# Changing a helical minibinder against a Pseudomonas viridiflava Fic domain protein

The starting design was a 64-residue minibinder that laid two helices against a KPN_03553-type Fic domain protein from Pseudomonas viridiflava.

Target sequence: MRGAIKAYEALAQYQAHSMDSLLDAHKKMTEEILPDAGHFRRGGVGIHKGDEVVHVAPQADRVQVLMTDLLHWLEHTEDHSLILSCVFHYEFEFIHPFSDGNGRMGRLWQTLILGQWREIFYSLPIENTIKNNQKNYLLPALKQAGYRYEPSRQP

Starting binder: DKEDAYEDIKERKNEIFEEADELIDELEEEPDDEEVKERAIEKLNELLERLYEIIEELYELVEQ

The predicted pose of the binder on its target:
Amino acid sequence: MRGAIKAYEALAQYQAHSMDSLLDAHKKMTEEILPDAGHFRRGGVGIHKGDEVVHVAPQADRVQVLMTDLLHWLEHTEDHSLILSCVFHYEFEFIHPFSDGNGRMGRLWQTLILGQWREIFYSLPIENTIKNNQKNYLLPALKQAGYRYEPSRQP
Amino acid sequence: DKEDAYEDIKERKNEIFEEADELIDELEEEPDDEEVKERAIEKLNELLERLYEIIEELYELVEQ
């Protein structure tokens, strides 16, 4: 049984805003591959598309605070779960809290947030839809956010 | 102005949420129908695209 399958089978037991759930899911997903499965990264990481750096993640010593704030936001924000799932996925990938497996974790958590809203999402085969949306829309948005902060960027 | 932009975003969010409710109603009526599931998955992709556009617009408004 693959690690991703183990994490998906445990989804009904997880809470989307729980740090313990997040770390456990990463552990189950990556424990056969990564020595730091279930723990936040201690080093820097970046997201690349070919030769281009799409995003440089925050310093590792910021990860705990940023993830704590993100999960608190998810727990206390009153809005539709669909948009919460998208904002969470975007912010999760921005923070990039693990040494590896962030793409799969972000997609798993978006599925979890949707499933907590409506259980049909646990059984609907949406993994490829989320992955393609991430590739086509989320990653370009992360890159565009970087450009918005540059002084030379003009419309 | 910012207030008009926020109201436009709110209206677009509500349209998306209504379409999401319709998606779920259709799925729950025929949860094992493969054609229904395929249409729902395609519709979900459209809704996610529109939401990421809104999210990007919101971040731009905050940065003003």

Every structure and effect on binding here was a computational call, based on how a modelled interface was judged, and none was measured.

On the binder's first helix, Phe17 rested against target His80 and Ile83, while Ile24 met target Trp117, Arg118 and Phe121. Binder Lys13 and Glu28 formed salt bridges with target Asp79 and Arg118, respectively. The second helix ran from the target loop around Pro125 to the helical surface bearing Cys86, Val87 and Tyr90. Throughout, residues numbered up to 64 are the binder's, and higher numbers are the target's.

## p.Lys13His and p.Ile41Tyr

Together, p.Lys13His and p.Ile41Tyr yielded a binder predicted to grip far less firmly than the parent sequence, at this point the starting design. Lys13 had paired with target Asp79, and Ile41 had lain against Leu124, Pro125 and Thr129. The variant could not be placed reliably, so its contacts offered no explanation.

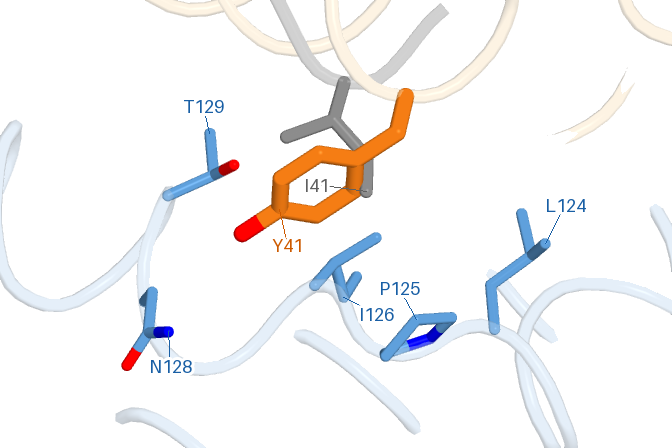
Binder change p.Ile41Tyr near target Leu124, Pro125 and Thr129, with the old side chain gray, the new one orange and target residues blue. Throughout, dashed lines are the polar contacts of just the one model drawn; the text goes by what most predictions agree on, which may be fewer bonds.

## p.Phe17Met and p.Leu44Val

The p.Phe17Met plus p.Leu44Val form was predicted to hold the target less tightly. Met17 kept the contacts with target His80 and Ile83, but the shorter Val44 reached only Phe121, losing Ile126, and the binder shifted. Reduced hydrophobic packing was a plausible cause, though neither change was isolated.

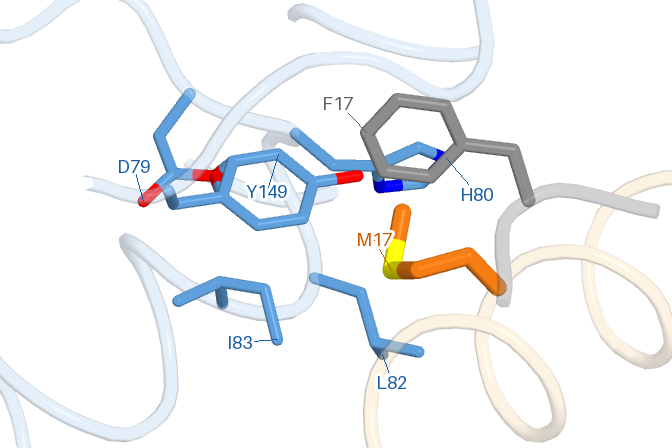
Binder change p.Phe17Met beside target His80, Leu82 and Ile83.

## p.Tyr52Thr

For p.Tyr52Thr, binding was expected to be stronger than the parent sequence's. On the second helix, Tyr52 had contacted target Cys86, Asn133, Tyr137 and Leu138, whereas threonine only grazed Cys86, Tyr90 and Ile130.

The binder settled differently: Phe17 gained target Leu82, Leu44 gained Leu124, and Asn45 hydrogen-bonded to the Pro125 backbone, although some contacts, including the Lys13 salt bridge, disappeared. The bulky ring may have been keeping the helices from a better seat. This design became the parent sequence.

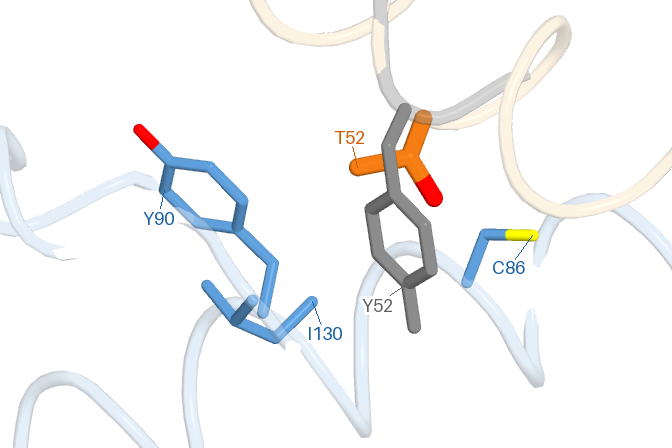
Binder change p.Tyr52Thr near target Cys86, Tyr90 and Ile130, with the old binder laid onto the new pose.

## p.Glu28Ala and p.Leu44Phe

The variant carrying p.Glu28Ala and p.Leu44Phe was predicted to associate much less readily. Ala28 gave up the salt bridge to target Arg118. Phe44 kept Phe121 and traded Leu124 for Leu82, Leu114 and Ile126. That wider contact did not rescue the design, and either the missing charge or the larger ring could have been responsible.

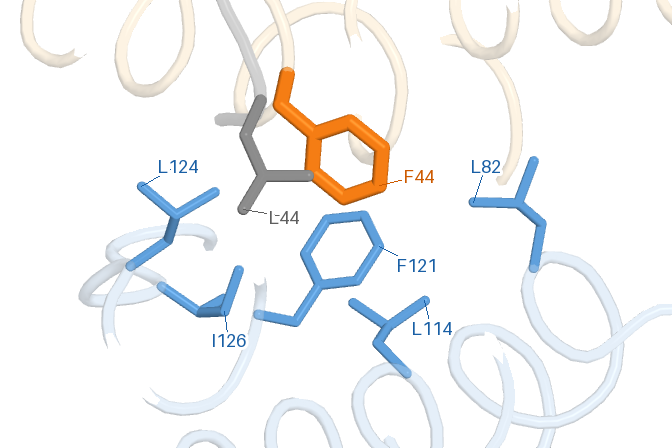
Binder change p.Leu44Phe among target Leu82, Leu114, Phe121, Leu124 and Ile126.

## p.Ile41Val

With p.Ile41Val, the binder was computed to bind about as strongly as the parent sequence. Valine covered target Leu124 and Pro125 just as isoleucine had, suggesting that the extra carbon added little against this loop. The parent sequence kept Ile41.

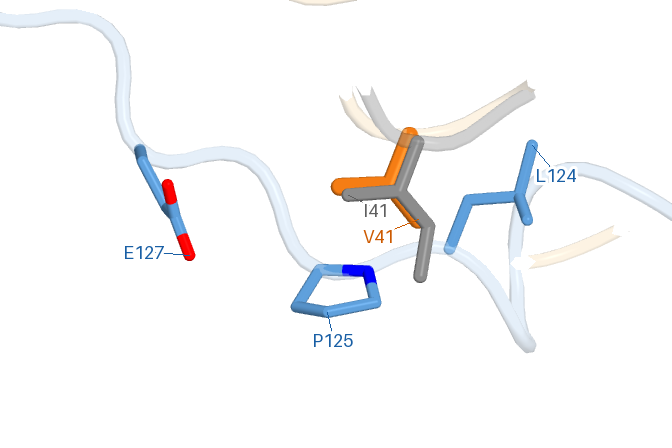
Binder change p.Ile41Val next to target Leu124, Pro125 and Glu127.

## p.Glu28Ser and p.Glu56Ala

Combining p.Glu28Ser with p.Glu56Ala gave a far looser predicted grip. Ser28 found no lasting partner in place of target Arg118, and Ala56 only brushed Ala141 where glutamate had rested on Tyr90. The binder moved, and Asn45 lost its bond to the Pro125 backbone. Both designs that removed Glu28 had now fared badly, but each carried a second change.

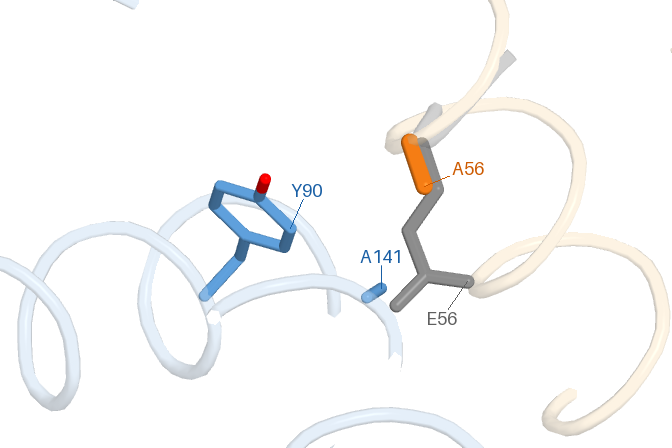
Binder change p.Glu56Ala near target Tyr90 and Ala141, with the earlier binder superimposed on the new pose.

## p.Phe17Trp

The p.Phe17Trp form was predicted to grip much less tightly. Tryptophan met the same target residues as phenylalanine: His80, Leu82 and Ile83. New contacts appeared elsewhere, but Asn45 lost its bond to the Pro125 backbone. The larger ring may have disturbed the fit, although the local contacts did not explain so large a drop.

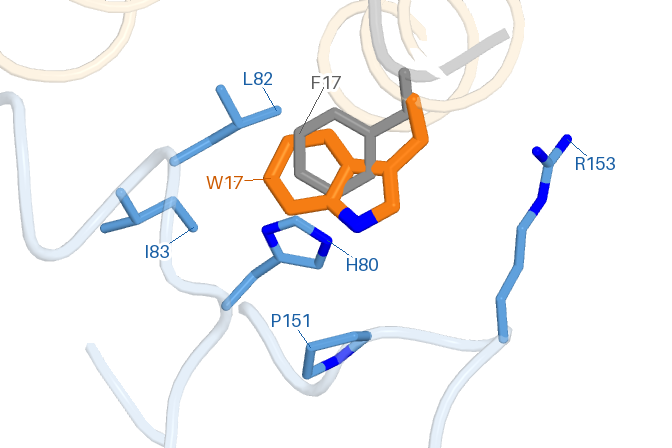
Binder change p.Phe17Trp against target His80, Leu82 and Ile83.

## p.Ile24Ser and p.Ile55Gly

For p.Ile24Ser with p.Ile55Gly, expected binding was far weaker than the parent sequence's. Ser24 stayed against target Trp117 and Arg118 and hydrogen-bonded to the latter, but lost Phe121. Gly55 retained none of isoleucine's packing against Cys86, Val87 and Leu138, and the pose changed. Each helix had lost a hydrophobic side chain, and glycine also tends to destabilize helices, so either change could have contributed.

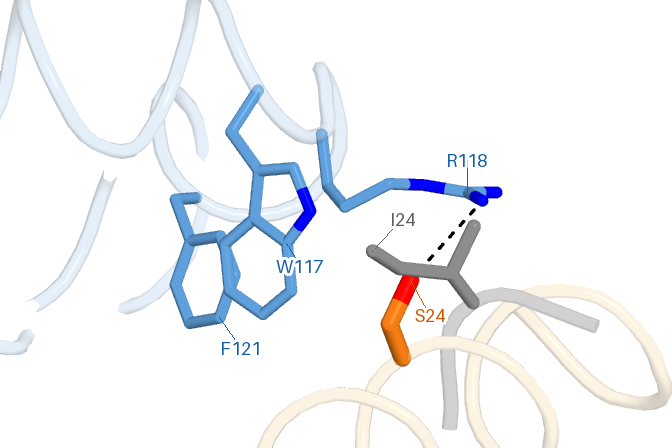
Binder change p.Ile24Ser beside target Trp117, Arg118 and Phe121.

## p.Ile41Lys and p.Leu44Val

The p.Ile41Lys and p.Leu44Val variant was modelled as associating far less readily. Lys41 kept target Pro125 and Val44 kept Phe121, but both let go of Leu124. A charged side chain beside a shortened one probably covered this nonpolar patch poorly, though their separate effects were unresolved.

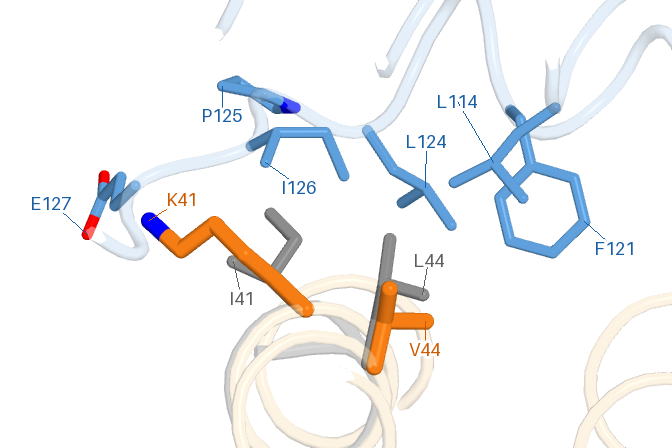
Binder changes p.Ile41Lys and p.Leu44Val near target Phe121, Leu124, Pro125 and Glu127.

## p.Asn45His

With p.Asn45His, predicted binding was much weaker. Asn45 had hydrogen-bonded to the backbone of target Pro125, Glu127 and Asn128. Histidine instead lay against Ile126, Thr129 and Ile130, bonding to Thr129 as the binder shifted. Asparagine's small amide can both donate and accept hydrogen bonds, and the ring apparently could not reproduce its fit to the loop backbone.

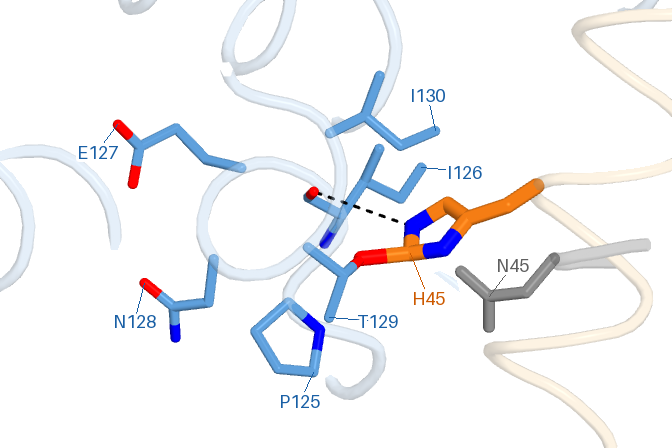
Binder change p.Asn45His along the target stretch from Pro125 to Ile130.

## p.Leu48Lys

The change p.Leu48Lys yielded a binder expected to grip far less firmly. Leu48, midway along the second helix, had nestled against target Leu114 and Ile126. With lysine, no dependable pose emerged. The cost of burying a charge among hydrophobic side chains was a likely reason.

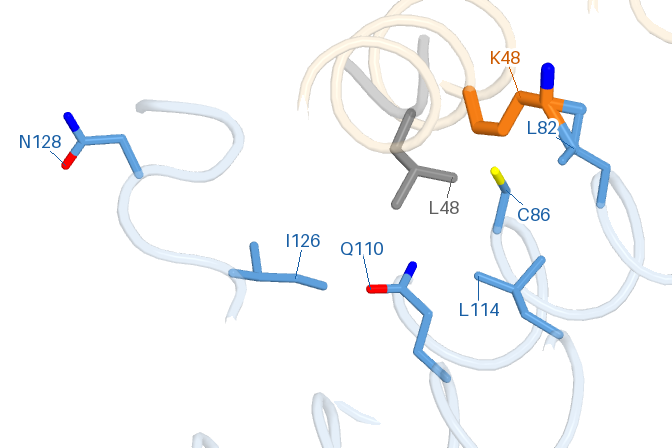
Binder change p.Leu48Lys near target Leu82, Cys86, Leu114 and Ile126.

## p.Ile41Arg

The p.Ile41Arg form was predicted to hold the target less tightly. Arginine formed a salt bridge with target Glu127 but abandoned Leu124 and Pro125, and Asn45 lost its bond to the Pro125 backbone. An ion pair at the edge of the interface seemed a poor exchange for a close fit against the loop.

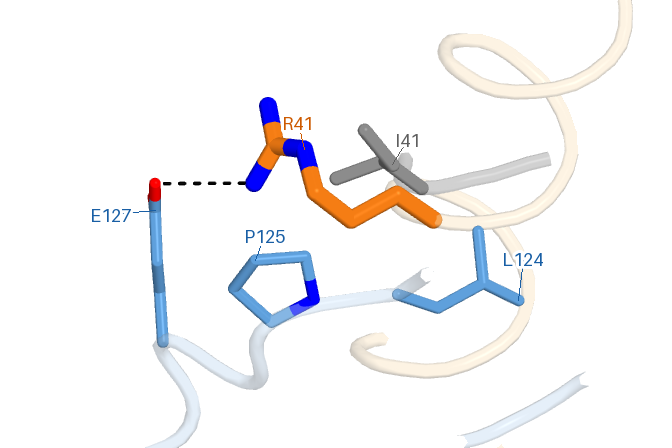
Binder change p.Ile41Arg beside target Leu124, Pro125 and Glu127.

## p.Ile55Ala

For p.Ile55Ala, binding was expected to fall far below the parent sequence's. Alanine touched target Leu142 in place of Cys86, Val87 and Leu138. The binder repositioned and gained salt bridges to Asp79 and Arg118, while Leu44 lost Phe121 and Leu124 and Asn45 lost the Pro125 backbone. Since alanine suits helices, this pointed to a need for hydrophobic bulk at position 55, consistent with the earlier glycine design.

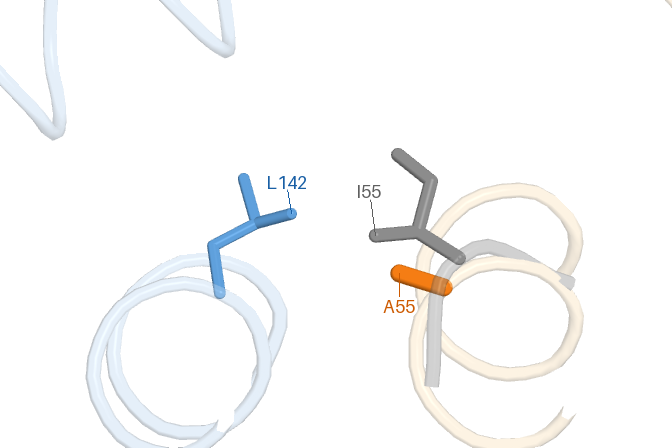
Binder change p.Ile55Ala near target Leu142, with the old binder overlaid on the new pose.

## p.Ile24Leu and p.Ile41Thr

The variant with p.Ile24Leu and p.Ile41Thr was predicted to associate more readily than the parent sequence. Leu24 preserved the packing against target Trp117, Arg118 and Phe121, while Thr41 kept Pro125. Both Thr41 and Leu44 lost Leu124. On the first helix, Asp21 and Asp25 gained salt bridges with Arg118, and Glu28 reached Ile120.

Leucine's different branching may have seated that helix better, while threonine stayed compact beside the loop, but neither change could be credited alone. Both joined p.Tyr52Thr in the new parent sequence.

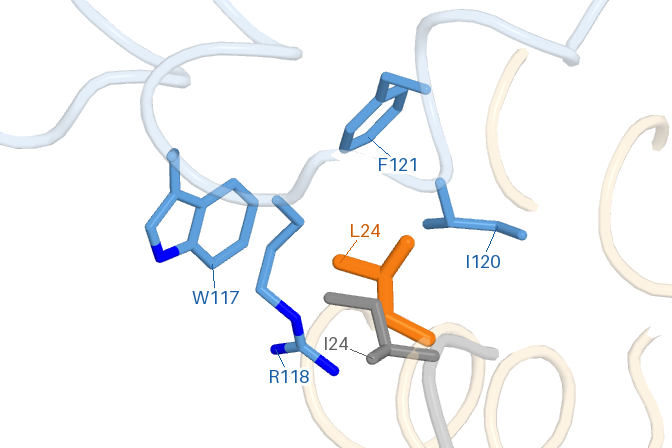
Binder change p.Ile24Leu among target Trp117, Arg118, Ile120 and Phe121.

## p.Leu58Met

With p.Leu58Met, computed binding was about as strong as the parent sequence's. Near the end of the second helix, methionine contacted target Leu142 where leucine had met Tyr149. One hydrophobic contact apparently stood in for another, and the change was not kept.

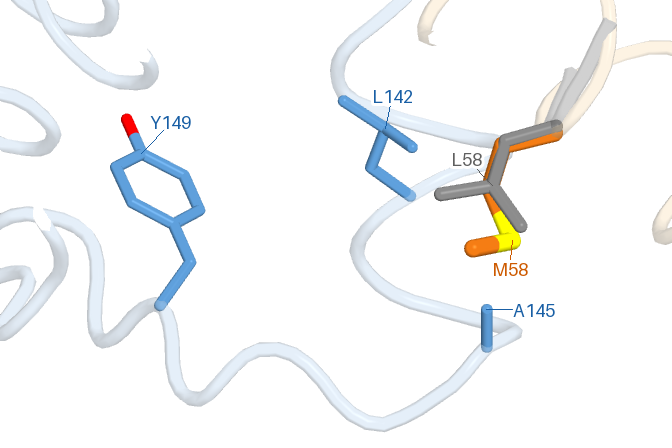
Binder change p.Leu58Met near target Leu142, Ala145 and Tyr149.

## p.Leu48Ala

The change p.Leu48Ala gave a much looser predicted grip. Leucine had filled the space by target Leu114, Ile126 and Asn128, whereas alanine only skimmed Cys86 and Asn128. New contacts from Thr52 and Glu56 to target Tyr90 did not compensate. Together with the lysine result, this suggested that the site needed both bulk and nonpolar character.

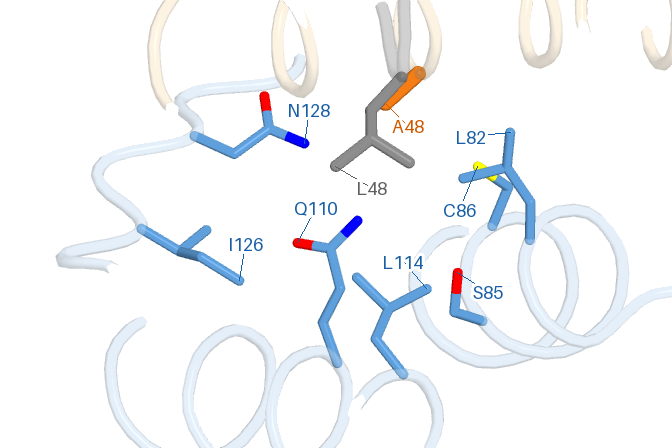
Binder change p.Leu48Ala among target Cys86, Leu114, Ile126 and Asn128.

## p.Asp25Asn and p.Val62Ala

The p.Asp25Asn plus p.Val62Ala form was predicted to grip about as tightly as the parent sequence. Asn25 replaced the salt bridge to target Arg118 with a hydrogen bond, and Ala62 still touched Ala141. With Asp21 and Glu28 nearby, the charge at position 25 may have been dispensable. Neither change was carried forward.

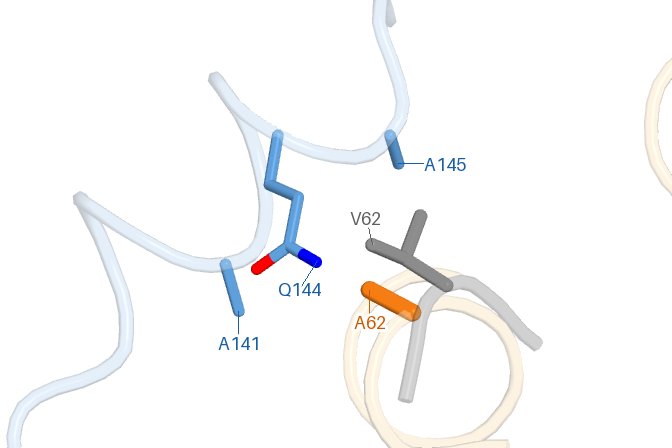
Binder change p.Val62Ala beside target Ala141, Gln144 and Ala145.

## p.Tyr6Asp and p.Asn45Phe

For p.Tyr6Asp with p.Asn45Phe, expected binding was far weaker. Position 6 had no consistent target contact before or after. Phe45 lay against target Ile126, Thr129 and Ile130, but its ring could not make asparagine's hydrogen bonds to the Pro125 and Glu127 backbone. The binder shifted, and Asp21 and Asp25 lost their bridges to Arg118. The resemblance to the histidine design made position 45 the likelier cause, though an effect of Asp6 was not excluded.

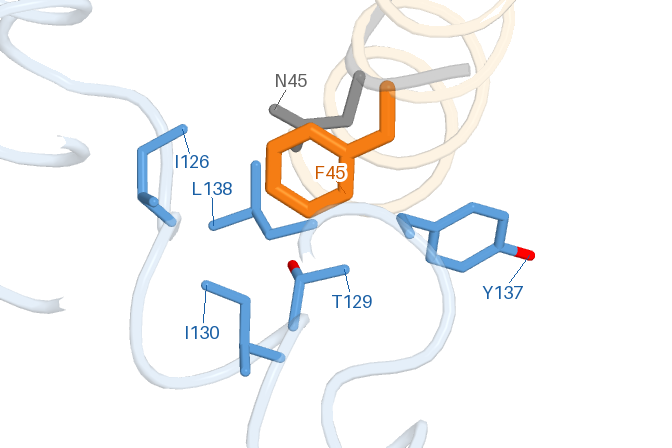
Binder change p.Asn45Phe near target Ile126, Thr129 and Ile130, with the old binder laid onto the new pose.

## p.Glu49Gln

The p.Glu49Gln variant was predicted to associate less readily. Glu49 had only grazed target Asn128, and glutamine made similarly faint contact with Asn128, Thr129 and Lys131. Losing a longer-range attraction to Lys131 was one possibility, but the contacts did not explain the decline. The parent sequence kept Glu49.

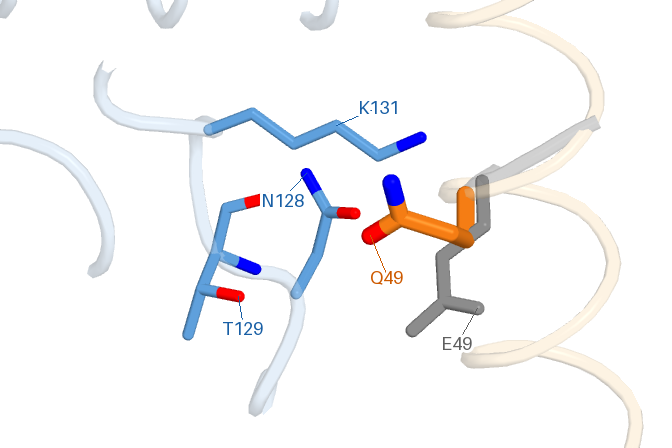
Binder change p.Glu49Gln near target Asn128, Thr129 and Lys131.

## The resulting design and what the target wants

The best design carried p.Ile24Leu, p.Ile41Thr and p.Tyr52Thr. Its interface was modelled with confidence, and it was predicted to bind far better than the starting design.

Final binder: DKEDAYEDIKERKNEIFEEADELLDELEEEPDDEEVKERATEKLNELLERLTEIIEELYELVEQ

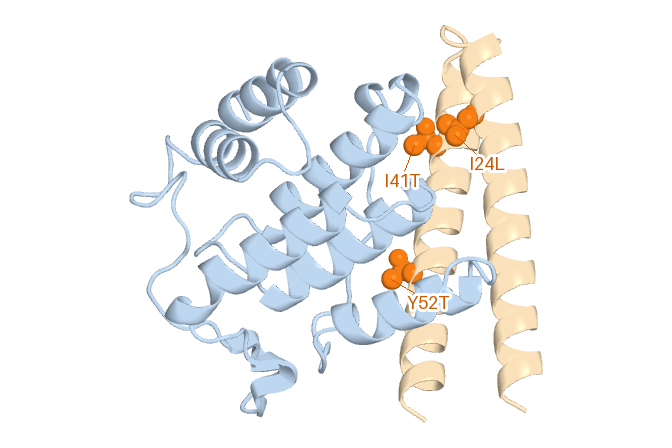
The whole final complex, with the target pale blue, the binder pale orange and the side chains that differ from the start as orange spheres.

The predictions favored a well-filled hydrophobic center: binder Leu48 against target Leu114 and Ile126, Ile55 against Val87, and Phe17 against His80, Leu82 and Ile83. Leu51 also lay in this center but was never varied. At position 24, leucine or isoleucine suited target Trp117 and Phe121.

Along the target's Pro125 loop, they favored Asn45 for its backbone hydrogen bonds, with a compact residue such as threonine, valine or isoleucine at position 41. Position 52 did better with threonine than with tyrosine, even though threonine itself barely met the target.

Acidic binder residues facing target Arg118 also appeared useful. The case for keeping Glu28, like that for Leu44, rested only on paired changes. Glu49 was preferred to glutamine for unclear reasons, while positions 25, 58 and 62 tolerated the conservative changes tried.

The predictions argued against shrinking positions 48 or 55, placing lysine at 48, enlarging 17 to tryptophan, putting a ring at 45, or using a long basic side chain at 41. Extra salt bridges did not make up for losing the hydrophobic packing or the fit to the loop backbone.